Mutations in a minibinder against a Bacillales D,D-heptose 1,7-bisphosphate phosphatase

The binder covered a surface of D,D-heptose 1,7-bisphosphate phosphatase from Bacillales formed by parts of two helices and the loops that follow them. This patch offered nonpolar leucine, methionine and proline side chains, beside a loop with charged residues and backbone groups available for hydrogen bonding.

Target sequence: MNVAFFDRDGTIIEDYEDHEWARVKKPVFMDGAIETLDHIQKQGYTVIIITNQYLINEGYISYEQYETINSSMLHVLKEHNISIQEVFYCPHRRDEGCRCIKPNVGMIEQALMNYPEIRLDHSFIVGDSKVDVDLATKLGIRGYGIRVTNEQPNVTLIDTISDLQFVINKNDK

Starting sequence of the 70-residue minibinder: NREYDDIVRTAEDFLRNRGDSEEDFQQAKRIVVYIKIYIVEKATPEEREELSRLLAELLDYIADFRRRQQ

Here is the predicted structure of the unmutated complex.
């Protein structure tokens, strides 16, 4: 199993300021996100979402508000024949010292526990925040940063999520 | 390397003594996770070759366990 690990907010769906999230009732997909996820699946990748959701324990939203957005997103993706294997999230505050908040590896460890067949060295991470590309570098795997880089050799700077359609073409052979 | 030697010993001891319990299955998965993280973060080419062999045996055990639960 080769995995594309996607960030959610600012990558697949639109992001907002922390205090604005309580008013968000529906996911808004980023331009080109659905088409790109379809391309990634067709290249033989399983899609797993890994998302920092400090909004929950920092009190900006409830778990139920998070779950409403997440379920609505997954419903829309399913209607477009996009299969998300699993969504892993970290609800912890940024100052809690947890192991799961990116760039810590805890959500990757959870994915490996559930899917021991994951070929991590044949997998990649994509996101729009420095923590996403830093996680990729910590693991020594490919990282794709949407308008973000850590200047490490394993990280490719891209302009939009759609750019993945040109750099992720064949992961076999 | 003490960490590498500990991983190898842990994996070999598990494979020698493995049973059919749910705890054995969870332990096999924990060892797999540790090996995979070690391979991408730290392993030398020589260490990776040995660990890949142990990893294949652990993955076979996990697959066999899943078949028996069907």

Nothing was measured in a laboratory; every structure and every outcome came from computational prediction.

In the starting design, binder helix 2 supplied most of the interface. Its K29, R30 and V33 gathered around target M113, while V33, K36 and I37 lay against target L112, and V40 reached target L120, D121 and L139. From binder helix 3, L59 and I62 rested on target P116, and R48 and R66 formed salt bridges with target D121 and E117, respectively. Each mutant was made from, and compared with, the best design up to that point, called the reference.

Mutant 1. Computationally, the binder carrying V to F at position 32 and V to Q at position 33 bound far less favorably than the reference. On helix 2, V32 had only grazed target P116, whereas V33 had sat against target E109, L112 and M113. The mutant could not be placed reliably on the target. A bulky ring at 32 or a polar amide on a largely nonpolar patch at 33 may have been responsible, but the two were not separated. Neither was kept.

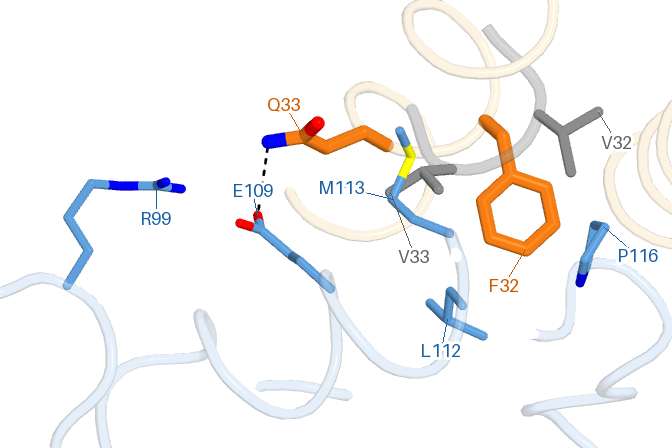
V to F at position 32 and V to Q at position 33 near target E109, L112, M113 and P116, with old side chains gray, new ones orange and target residues blue. Here and below, any dashes link polar atoms that lie close in one sampled model; the discussion ignores those that don't recur across predictions.

Mutant 2. With L to R at position 55, the binder was predicted to underperform the reference by a wide margin. L55, on helix 3, had made no persistent contact with the target, and the mutant had no dependable binding position. The contacts therefore did not explain the loss. The starting design remained the reference.

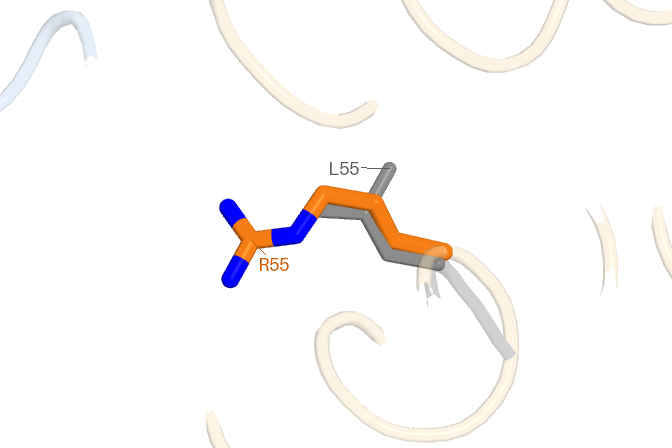
L to R at position 55, with no target residue near enough to be drawn.

Mutant 3. In the mutant with I to W at position 37, predicted recognition of the target was far poorer than in the reference. I37 had leaned from helix 2 onto target L112, a good match of aliphatic side chains. With tryptophan the arrangement of the complex became uncertain, possibly because the large indole did not fit the same space. I37 was retained.

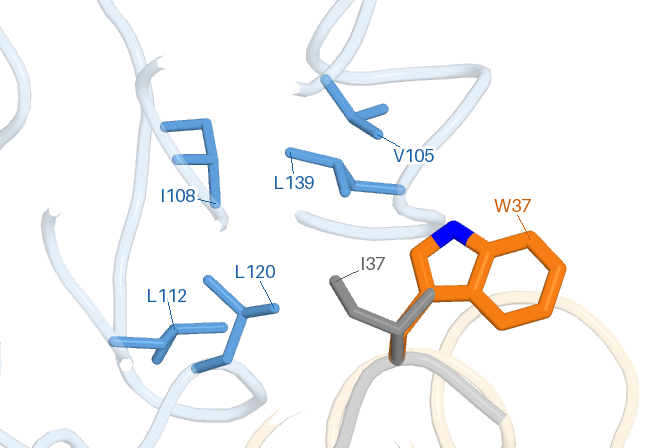
I to W at position 37, with target V105, I108, L112, L120 and L139.

Mutant 4. The binder carrying K to V at position 36 was computed to bind much less favorably than the reference. K36, on helix 2, had touched target L112 and hydrogen-bonded to the backbone of target P116 and I118. Valine's side chain cannot make such bonds, which may be why no reliable complex emerged. The mutation was discarded.

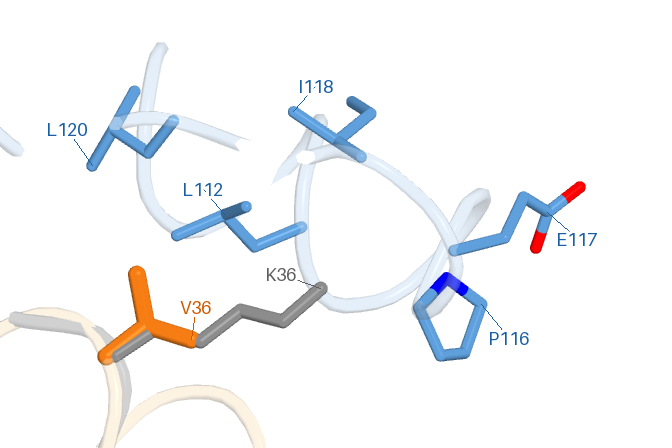
K to V at position 36, overlaid on the earlier design's pose, with target L112, P116, I118 and L120.

Mutant 5. With K to N at position 36, the binder was predicted to outperform the reference greatly. N36 kept the contact with target L112, added one with L120, and hydrogen-bonded to the backbone of I118 and L120 instead of P116 and I118. A short amide can both donate and accept hydrogen bonds, which probably suited this exposed backbone. Elsewhere, binder I39 and L55 came against target D121 and R119, respectively, while binder V33 left target E109. This mutant became the reference.

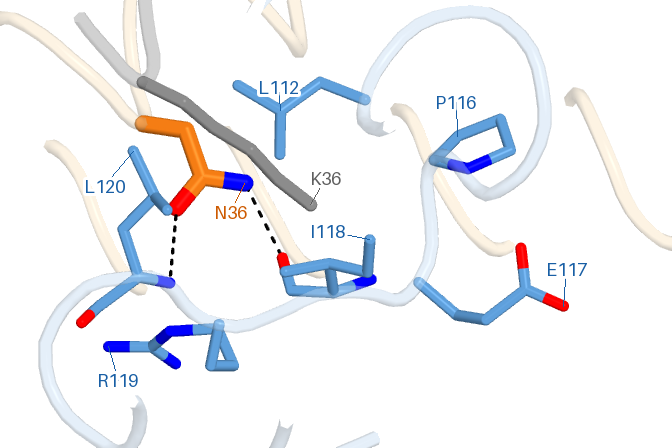
K to N at position 36, with target L112 and the loop from P116 to L120.

Mutant 6. In the mutant with Y to W at position 61, modelled recognition of the target was about equal to that of the reference. Neither aromatic residue engaged the target consistently from this helix 3 site, in keeping with the neutral result. Binder R48 gained a contact with target D121 but also came near the positively charged target R119. Y61 was kept.

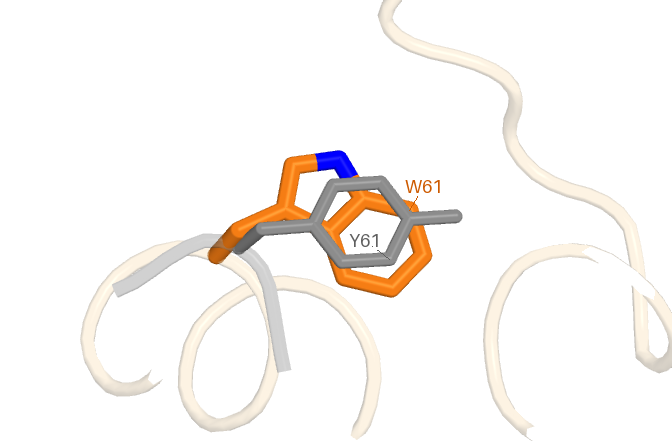
Y to W at position 61, with no target residue within drawing distance.

Mutant 7. Computationally, the binder carrying N to A at position 36 bound far less favorably than the reference. Alanine removed the amide that had bonded to the backbone of target I118 and L120, and the binder's placement became unreliable. Together with the valine result, this suggested that position 36 needed a side chain able to hydrogen-bond to the loop. N36 stayed.

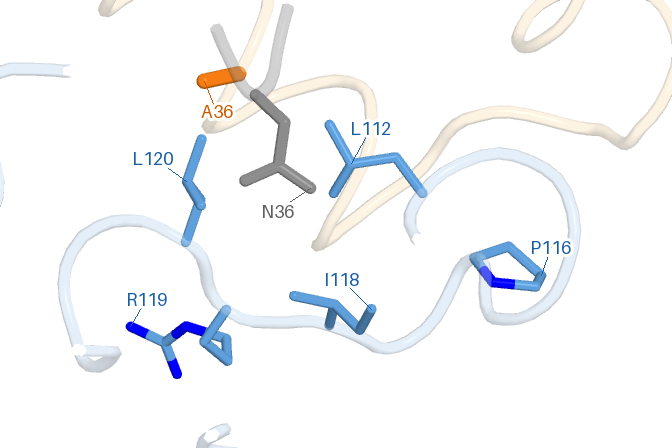
N to A at position 36, with target L112, P116, I118, R119 and L120.

Mutant 8. With R to K at position 48 and L to R at position 55, the binder was predicted to outperform the reference. On helix 3, K48 preserved the salt bridge to target D121. R55 formed another with the same aspartate, although it replaced leucine's contact with target R119 by a close approach of like charges. The added bridge may have helped, but neither mutation was tested alone in this background. R55 had fared very poorly in mutant 2, so its effect apparently depended on the accompanying residues at 36 or 48. Both mutations were carried forward.

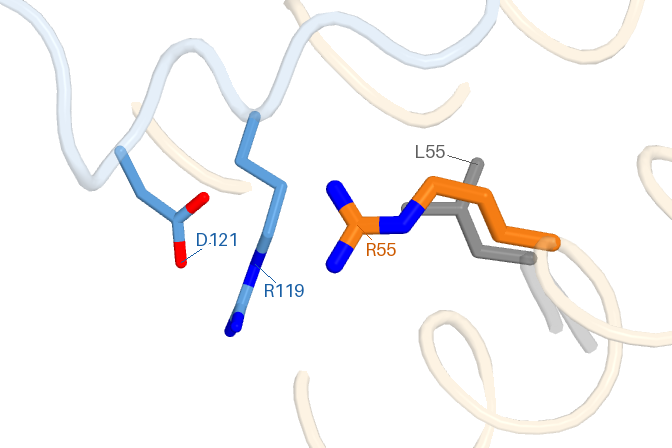
L to R at position 55, with target R119 and D121.

Mutant 9. In the mutant with V to A at position 40, predicted recognition of the target was much improved over the reference. V40, on helix 2, had touched target L120, D121, L139 and I141, whereas alanine touched only L120 and D121. Binder R55 also lost its salt bridge with target D121. Added contacts thus could not account for the gain; the branched valine may have crowded this spot, with a methyl group letting the helix settle better. This mutant became the reference.

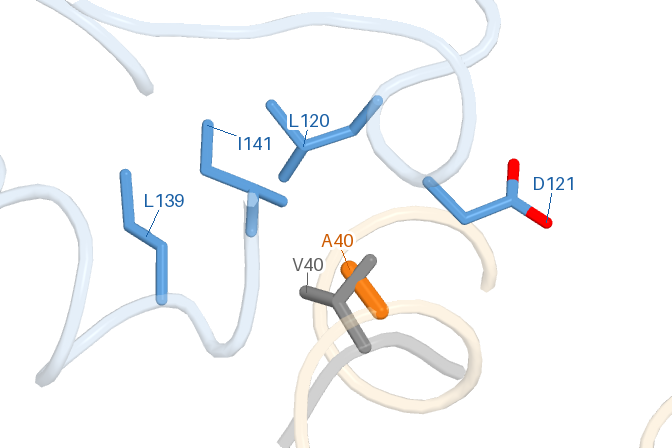
V to A at position 40, with target L120, D121, L139 and I141.

Mutant 10. The binder carrying A to N at position 40 and R to Y at position 55 was computed to bind far less favorably than the reference. N40 kept alanine's contacts, reached target I141 and hydrogen-bonded to the backbone of D121. Y55 lay against target R119, removing the like-charge pairing, and bonded to the backbone of P116 and I118. Binder I39, however, lost contact with target D121. The new hydrogen bonds gave no hint of the decline. Renewed crowding at 40 was plausible, but the tyrosine could equally have been responsible. Both mutations were dropped.

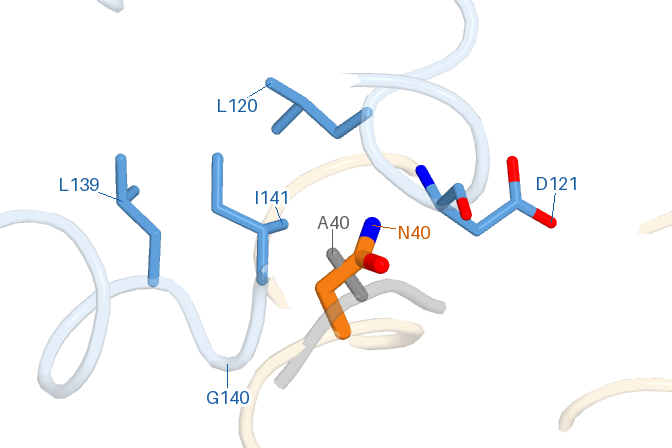
A to N at position 40, with target L120, D121, L139, G140 and I141.

Mutant 11. With L to K at position 59, the binder was predicted to fall far short of the reference. L59 had rested on target P116 and E117 from helix 3, and no trustworthy complex was obtained with lysine. Although the glutamate offered a possible charge partner, nonpolar cover of the proline seemed to matter more. L59 was retained.

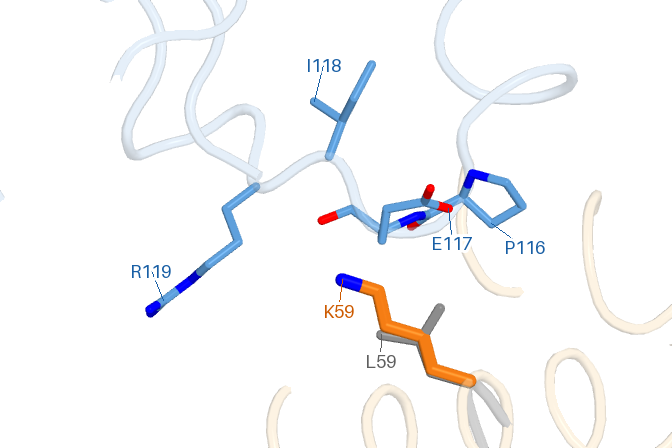
L to K at position 59, with target P116, E117, I118 and R119.

Mutant 12. In the mutant with A to S at position 40, computed recognition of the target roughly matched that of the reference. Serine kept the contacts with target L120 and D121 and added a hydrogen bond to the backbone of target L139. This brought no evident advantage, suggesting that small size counted for more here than polarity. A40 remained.

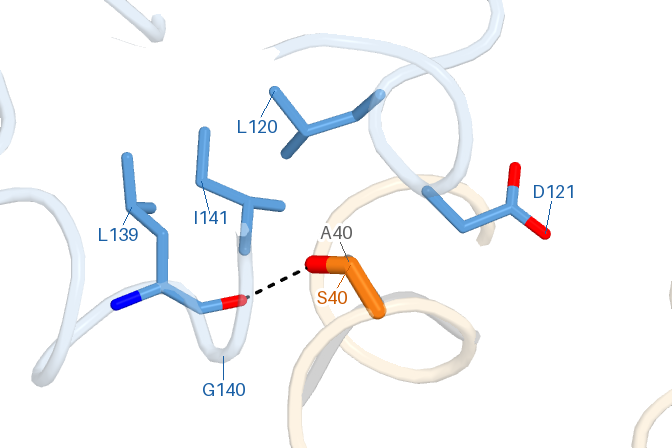
A to S at position 40, with target L120, D121, L139, G140 and I141.

Mutant 13. Computationally, the binder carrying V to F at position 33 bound less favorably than the reference. Phenylalanine retained valine's contacts with target L112 and M113 and extended to E109, but binder R30 lost contact with M113. The ring suited the nonpolar character of the patch, yet its bulk may have disturbed the neighboring turn of helix 2. V33 was kept.

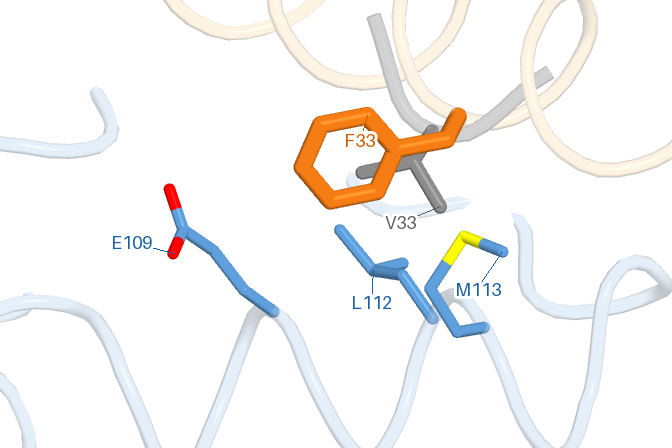
V to F at position 33, with target E109, L112 and M113.

Mutant 14. With I to V at position 62, the binder was predicted to perform like the reference. I62, on helix 3, had sat against target P116, which the shorter valine only brushed. Full contact from this position seemed dispensable, perhaps because binder K29 and L59 also covered the proline. The reference was unchanged.

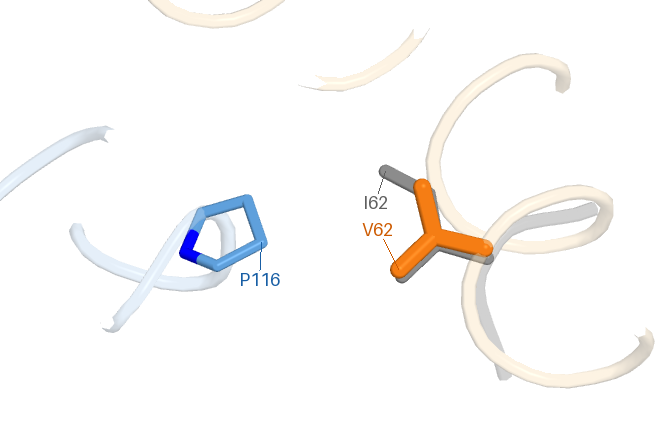
I to V at position 62, with target P116.

Mutant 15. In the mutant with K to E at position 48, predicted recognition of the target was about equal to that of the reference. The salt bridge with target D121 gave way to two neighboring negative charges. Binder R55 gained contact with target R119, while binder N36 lost its contact with target L112 and its hydrogen bond to the L120 backbone. The contacts did not explain this tolerance, though it suggested that the salt bridge contributed little. The mutation was not adopted.

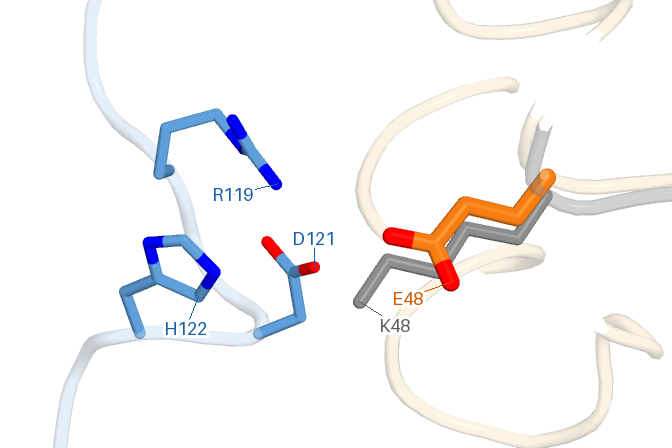
K to E at position 48, with target R119, D121 and H122.

The best design overall was mutant 9, which combined K to N at position 36, V to A at position 40, R to K at position 48 and L to R at position 55. Its interface was modelled with confidence, and it was predicted to bind far better than the starting design.

Final sequence: NREYDDIVRTAEDFLRNRGDSEEDFQQAKRIVVYINIYIAEKATPEEKEELSRLRAELLDYIADFRRRQQ

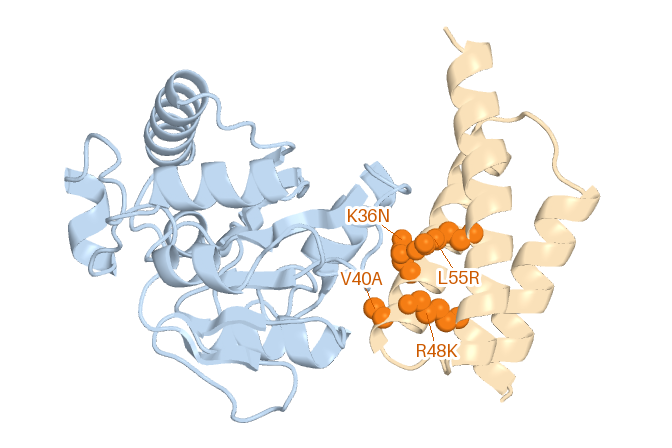
The whole final complex, with the target pale blue, the binder pale orange and side chains that differ from the start as orange spheres.

The predictions favored a binder whose helix 2 met the target loop with a hydrogen-bonding side chain at position 36 and a small one at position 40. Asparagine was the best residue tried at 36, where it bonded to the backbone of target I118 and L120. Alanine or serine suited position 40, against target L120 and D121. Around these, the predictions favored aliphatic residues of moderate size: binder V33 on target L112 and M113, binder I37 on target L112, and binder L59 on target P116.

Binder positions 48, 61 and 62 tolerated the replacements tried, including charge reversal at 48, while arginine at 55 was favored only in a design that also carried N36 and K48 when it was introduced. The predictions argued against large aromatics at 33 or 37, nonpolar residues at 36, lysine at 59 and probably anything much larger than serine at 40. On this surface, they appeared to favor a well-matched size over extra contacts.